The target is a TIGR03067 domain-containing protein from Paludibacter, or possibly one domain of it: MKTLASVAFMLLFALQAYAGKVDGTWKATFGAPDGGQGMEMTFKFATDGDKVTGSIATPQGDMPISNGKITETGFTFEIDFNGTTMKNTGTFKDDDTITLKAEGMPAPDGQDNPGLVLKRQK

Its site is a largely hydrophobic surface of strands bordered by loops. The starting design is a helical minibinder of 91 residues: SEKKLKKKYLRIFKKLAKLFAKRFPGNEFDFSGLDIDDDDDVSDEEIKNLSGDDLRNSIKYYEQAVGVNSEEFRKKISLLMWYAANYFQRN

A model of the two together, with the target as the first chain:
Amino acid sequence: MKTLASVAFMLLFALQAYAGKVDGTWKATFGAPDGGQGMEMTFKFATDGDKVTGSIATPQGDMPISNGKITETGFTFEIDFNGTTMKNTGTFKDDDTITLKAEGMPAPDGQDNPGLVLKRQK
Amino acid sequence: SEKKLKKKYLRIFKKLAKLFAKRFPGNEFDFSGLDIDDDDDVSDEEIKNLSGDDLRNSIKYYEQAVGVNSEEFRKKISLLMWYAANYFQRN
């Protein structure tokens, strides 16, 4: 019984550690790396067990995410619109930096898509 | 002039919308009834170098030109913005 409880605690602790990394508000700015005004997107993520919920805010409105989940390498979620599903994969560069890549979006010139860099907001 | 500025941004939006619809068929934007000349081309290079202001203005001028503000339309614009963010390379 103690051995089973110890294994369950270790699994719960590992899950909480991964879930805690994704929680919060994150921001990406594109189109103005050196000092012009850019376009901002705000990402809000929350976890409930291994599920990830949240939204993406743009100046035009919010888009809810769907089917979000914690993975061994970070997390994934989907954006569903008008019969189209776009899967997204987030990986942590560090505790305050996420790289977010949409599936099926290679770089325009045939190189790997470097992804969108999200910085944690305080 | 305001007319020249409007045509500039409508051309930019049309090019971006064509790239978007090529990637996501069935998500076309309507350009019928808009006064955009046939020889108004925006190159792929110009799209790759768009500022955030140019993107914002292109969307603004298109929205004003078509006068649509449905929830479905706003979601399609938001998806186009997501596409633009993923289309541009980041360092």

All structures and binding outcomes here are computational predictions, and none has been measured.

## Step 1: E63M/A85P

Binder E63 in helix 3 grazes target Q60, and A85 in helix 4 rests against target F30 and L116. Does E63M/A85P leave binding intact?

No, predicted binding is severely impaired, and the start is retained. The complex cannot be modelled reliably. Proline may disrupt helix 4, but neither swap is tested alone.

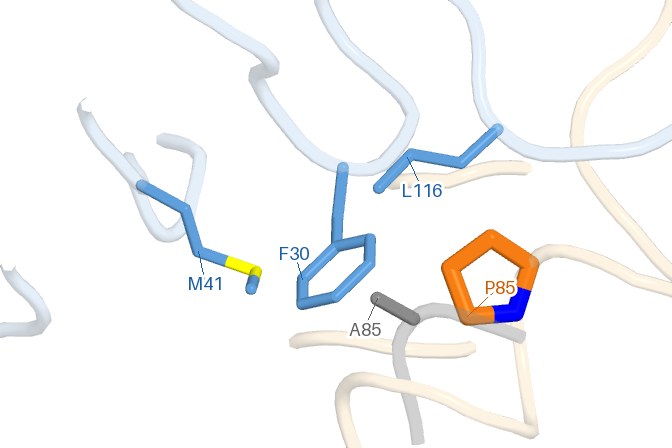
A85P near target F30, M41 and L116, with the old side chain gray, the new one orange and target residues blue. Each close-up shows one of several predicted models, with close polar atoms joined by dashes; a bond that most other predictions lack is treated as absent in the text.

## Step 2: R23F

Binder R23 in helix 1 hydrogen-bonds to the backbone of target E103. Does R23F bind more poorly, as my colleague thinks?

No, predicted binding is comparable, and the swap is not kept. Phenylalanine meets target M105 while binder F24 loses it, suggesting an even trade.

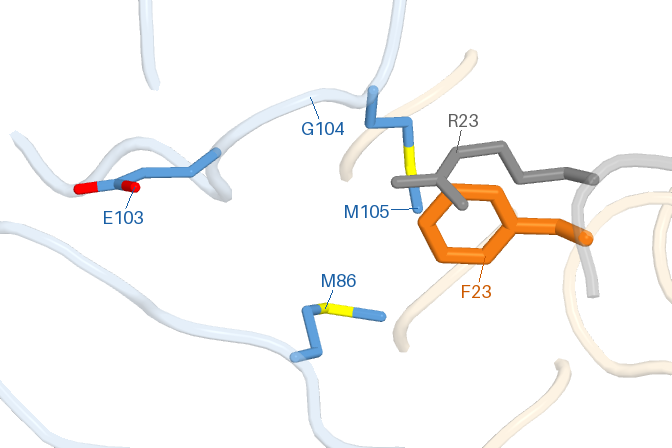
R23F near target E103, G104 and M105.

## Step 3: N27G

Binder loop residue N27 lies against target F81. What does N27G do to affinity?

It leaves predicted affinity about level, so N27 stays. Glycine only brushes target F81 and binder K75 loses it, but binder F24 reaches it, perhaps compensating.

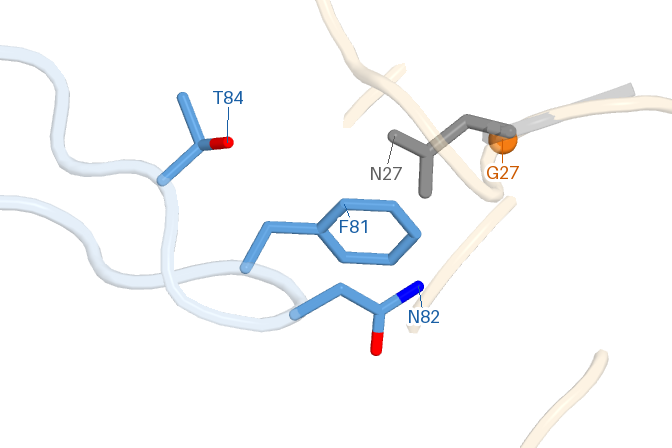
N27G near target F81, N82 and T84.

## Step 4: F24Y

Binder loop residue F24 touches target T84, M86 and M105. Does F24Y leave binding intact?

Yes, and predicted binding improves, making this the best design so far. Tyrosine adds a hydroxyl but touches the same residues, so the contacts do not explain the gain.

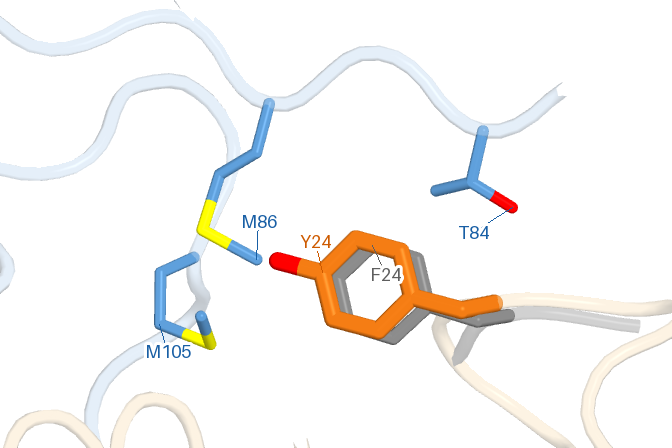
F24Y near target T84, M86 and M105.

## Step 5: M81F

Binder M81 in helix 4 contacts target M39, T58, P59 and Q60. Is my colleague right that M81F weakens binding?

Yes, predicted binding falls, so methionine stays. The ring trades target Q60 for M41, and binder S78 loses its packing against target T58. Flexible methionine probably fits better.

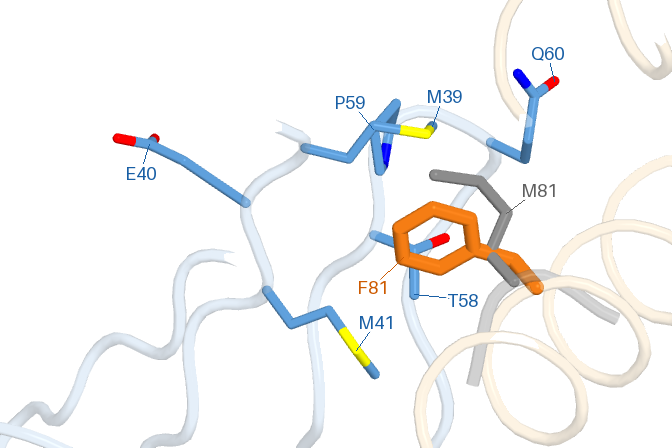
M81F near target M39, M41, T58 and P59.

## Step 6: I77F

Binder I77 in helix 4 leans on target Q60. How does I77F affect affinity?

It reduces predicted affinity and is dropped. The ring still meets target Q60, but binder W82 loses target M105, so the added bulk may shift the helix.

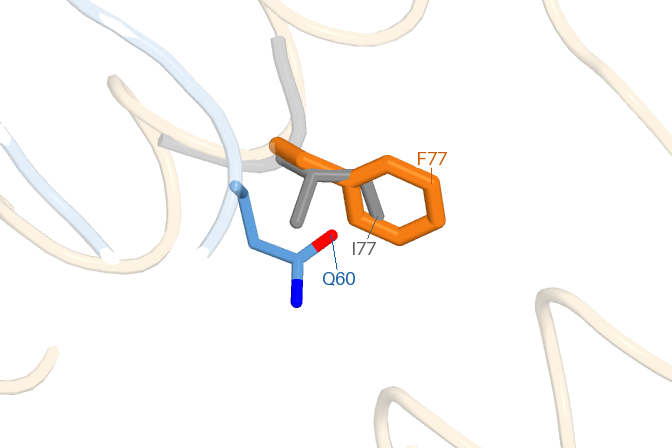
I77F beside target Q60.

## Step 7: Y24F/S78N

Binder Y24 touches target T84, M86 and M105. Binder S78 in helix 4 nestles against target T58 and M63, hydrogen-bonding to T58 and the G61 backbone. Does Y24F/S78N preserve binding?

No, it impairs predicted binding and is discarded. Both positions keep their partners and asparagine adds target Q60, while binder M81 loses target P59. Crowding is possible, but undoing step 4 could itself explain the loss.

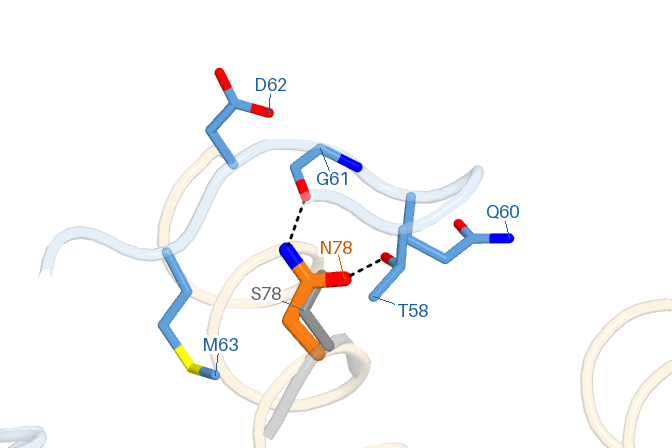
S78N near target T58, Q60, G61 and M63.

## Step 8: G52N/R74N

Binder G52 in helix 3 shares a backbone hydrogen bond with target G31, and R74 in helix 4 skims target Q60. My colleague expects G52N/R74N to bind more poorly. Is that so?

Yes, modelled binding is weaker, and neither swap is kept. Each asparagine touches its predecessor's partner, but the backbone bond disappears and binder L55 loses target F30. Glycine may allow a closer approach, though either swap could be responsible.

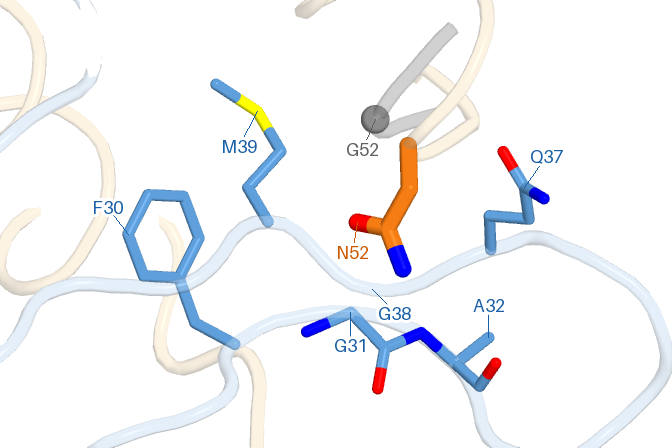
G52N near target F30, G31 and M39.

## Step 9: Y24M

The ring of binder Y24 spans target T84, M86 and M105. What does Y24M do to affinity?

Computed affinity drops, so tyrosine stays. Methionine finds no lasting contact, and binder R23 and N27 lose hydrogen bonds to the target. An aromatic ring probably anchors this loop.

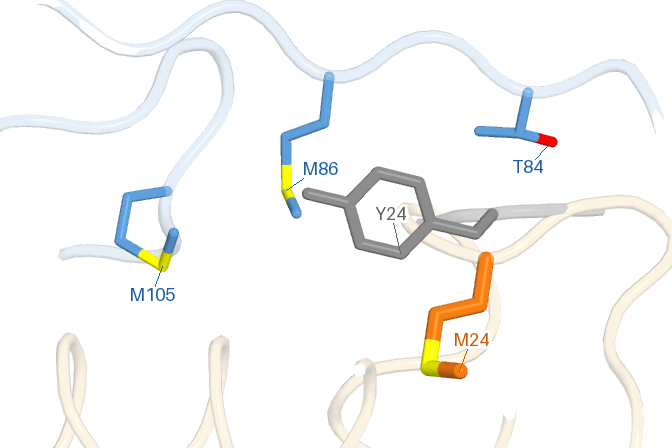
Y24M near target T84, M86 and M105.

## Step 10: R56L/W82L

Binder R56 in helix 3 touches target M39 and hydrogen-bonds to the G38 backbone. Binder W82 in helix 4 contacts target M41, I79, M86, N88, A102 and M105. Does R56L/W82L leave binding intact?

Yes, and predicted binding improves, so both swaps join F24Y in the best design so far. L56 meets target M39 and P59, L82 keeps only target M86, and binder G52 loses its backbone bond. Leucine may suit the nonpolar patch at 56 or relieve crowding at 82, but the effects are not separated.

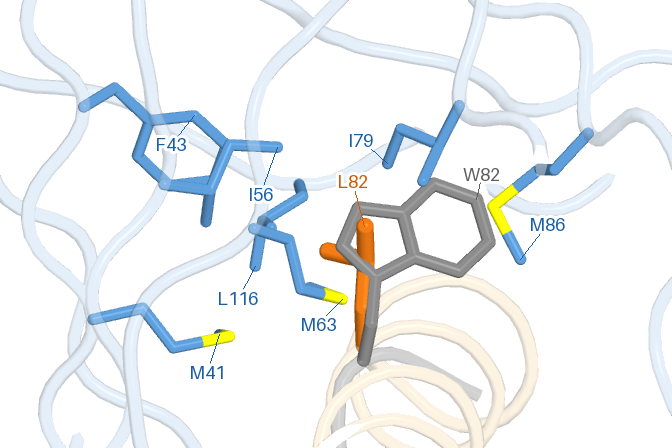
W82L near target M41, F43, I79 and M86.

## Step 11: A85Y

Binder A85 sits against target F30 and L116. Does A85Y weaken binding, as my colleague suspects?

Yes, predicted binding is far poorer, and alanine stays. No dependable arrangement of the complex emerges. Together with step 1, this suggests a tight spot needing a small, helix-friendly residue.

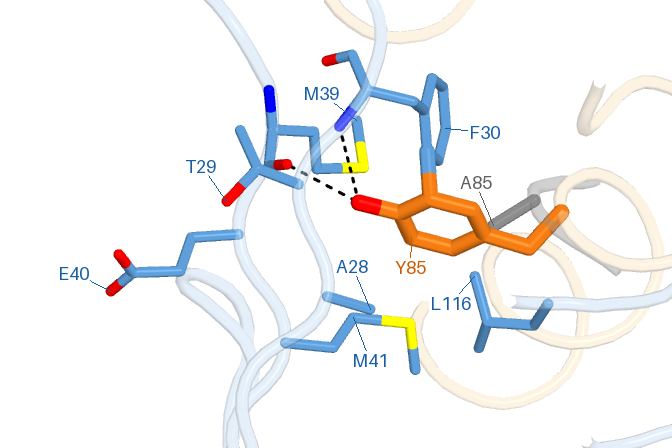
A85Y near target F30, M39, M41 and L116.

## Step 12: L56R/S78A

Binder L56 touches target M39 and P59, while S78 hydrogen-bonds to target T58 and touches M63. What does L56R/S78A do to affinity?

It lowers predicted affinity and is set aside. Arginine bonds to the backbone of target Q37 and G38 but gives up P59. Alanine keeps serine's packing without its hydrogen bond. Either loss could matter.

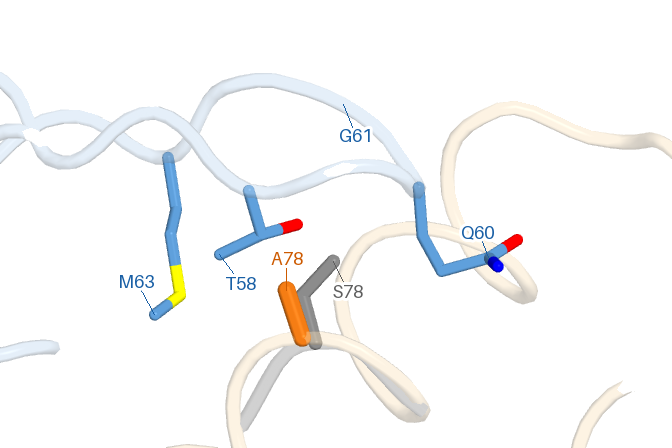
S78A near target T58 and M63.

## Step 13: F20V

Binder F20 in helix 1 has no persistent target contact. Does F20V leave binding intact?

Yes, predicted binding is essentially untouched, and F20 stays. Some contacts elsewhere rearrange, but valine also stays clear of the target, which probably explains the tolerance.

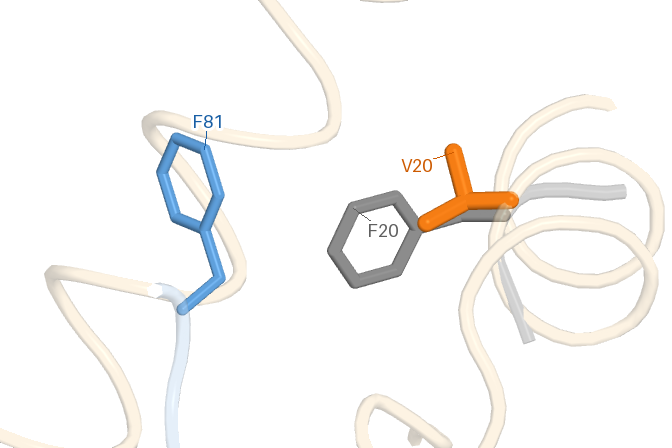
F20V with target F81.

## Step 14: Y24F

Binder Y24 still covers target T84, M86 and M105. My colleague thinks Y24F alone binds more poorly than the best design so far. Do you agree?

No, computed binding is comparable, though tyrosine is retained. Phenylalanine makes the same contacts. The hydroxyl's advantage in step 4 may depend on the rest of the design.

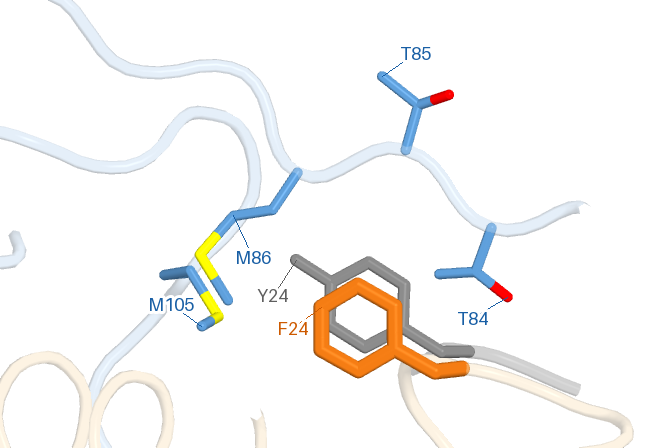
Y24F near target T84, M86 and M105.

## Step 15: K75E/N86D

In binder helix 4, K75 grazes target M63 and N86 hydrogen-bonds to the backbone of target A102. How does K75E/N86D affect affinity?

Predicted affinity hardly moves, and the pair is not kept. E75 reaches target F81, while D86 keeps its bond, touches target M105 and hydrogen-bonds to N113. The cost of burying charge may offset these additions.

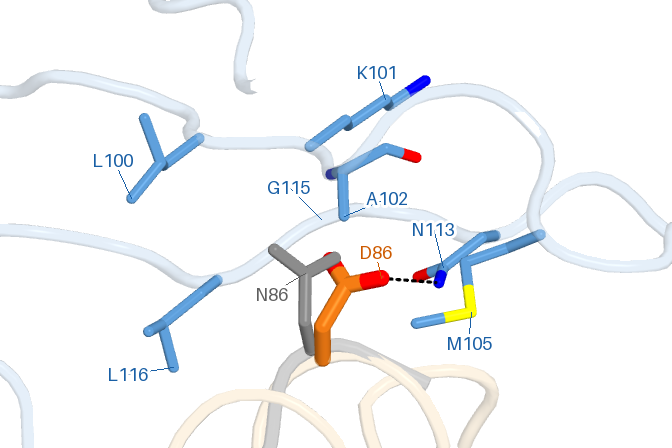
N86D near target A102, M105 and N113.

## Step 16: E72T/Y87L

In binder helix 4, E72 has no regular partner and Y87 rests on target P106. Does E72T/Y87L preserve binding?

Yes, modelled binding is about the same, and neither swap is carried forward. T72 meets target F81, and L87 touches target M105 and P106. These added contacts apparently bring little net benefit.

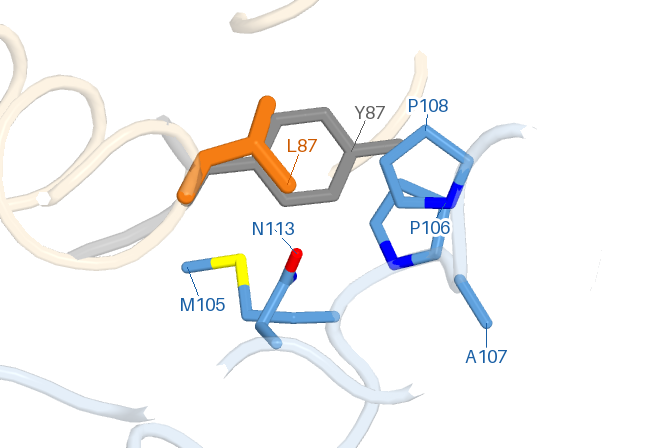
Y87L near target M105 and P106.

## Step 17: I77L

Binder I77 contacts target Q60. Is it true, as my colleague believes, that I77L binds more poorly?

No, predicted binding is similar, and isoleucine stays. Leucine keeps the contact, probably fitting because it matches isoleucine in size, unlike phenylalanine.

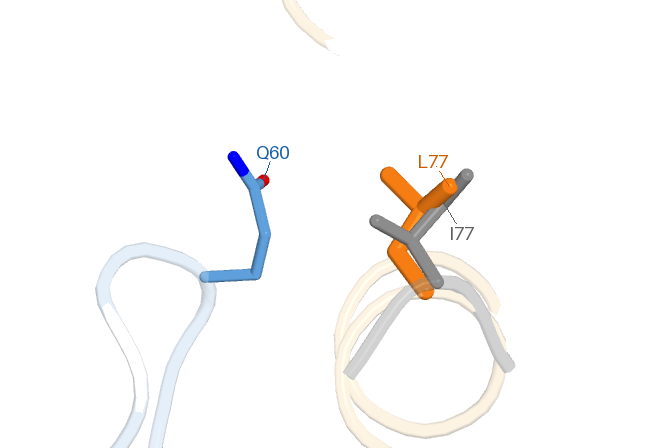
I77L beside target Q60.

## Step 18: R23L

Binder R23 now hydrogen-bonds to the backbone of target E103 and G104. What does R23L do to affinity?

It leaves expected affinity much the same, so arginine stays. Leucine takes over target M105 from binder Y24. As in step 2, nonpolar contact seems able to replace hydrogen bonding.

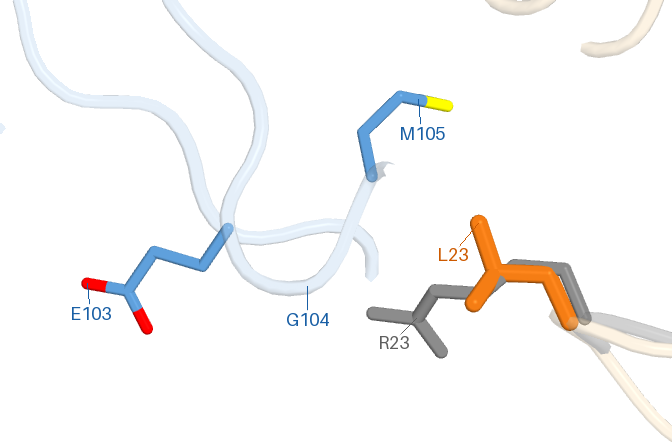
R23L near target E103, G104 and M105.

## Step 19: Y87R

Binder Y87 lies against target P106. Does Y87R leave binding intact?

Yes, and predicted binding improves, so the swap is kept. Arginine touches target M105 and P106, but so does leucine in step 16, so these contacts alone do not explain the gain. Its positive charge may suit a target loop bearing E103 and D109, although it forms no modelled salt bridge.

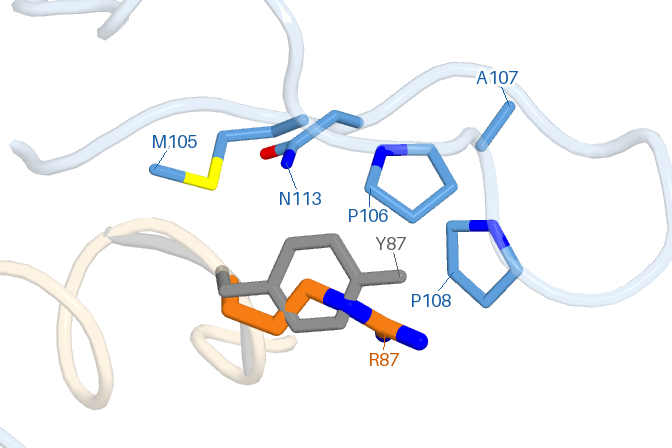
Y87R near target M105, P106 and P108.

## The resulting design

The best design overall carries F24Y/R56L/W82L/Y87R and is predicted to bind far better than the start, with a confidently modelled interface: SEKKLKKKYLRIFKKLAKLFAKRYPGNEFDFSGLDIDDDDDVSDEEIKNLSGDDLLNSIKYYEQAVGVNSEEFRKKISLLMLYAANRFQRN

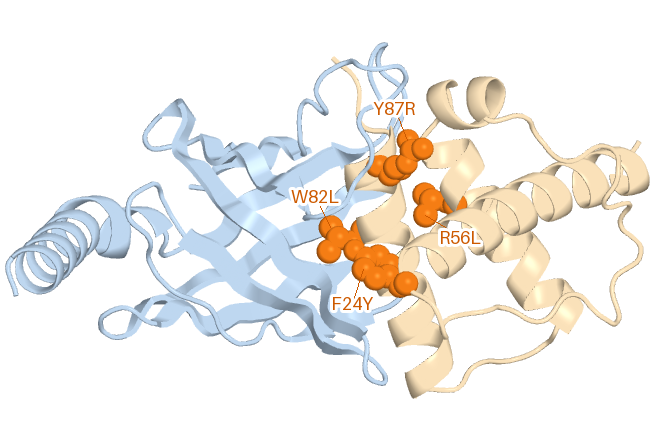
The final complex, with the target pale blue, the binder pale orange and side chains that differ from the start as orange spheres.

## What this target wants

The predictions favor a binder that lays helix 4 across the target's hydrophobic strands using moderately sized side chains. Binder L79 and L82 meet target M63 and M86, flexible M81 lies by target M39 and P59, and small A85 fits against target F30 and L116. Binder position 77 accepts isoleucine or leucine. Binder S78 and G52 supply hydrogen bonds that seem worth keeping, although neither is changed alone.

Around this core, the predictions favor an aromatic ring at binder position 24, arginine at 87, and leucine at 56 in combination with leucine at 82. Positions 20, 23 and 27 tolerate the swaps tried. The changes to avoid are phenylalanine at 77 or 81, loss of the ring at 24 and, above all, a bulky or probably any helix-breaking residue at 85.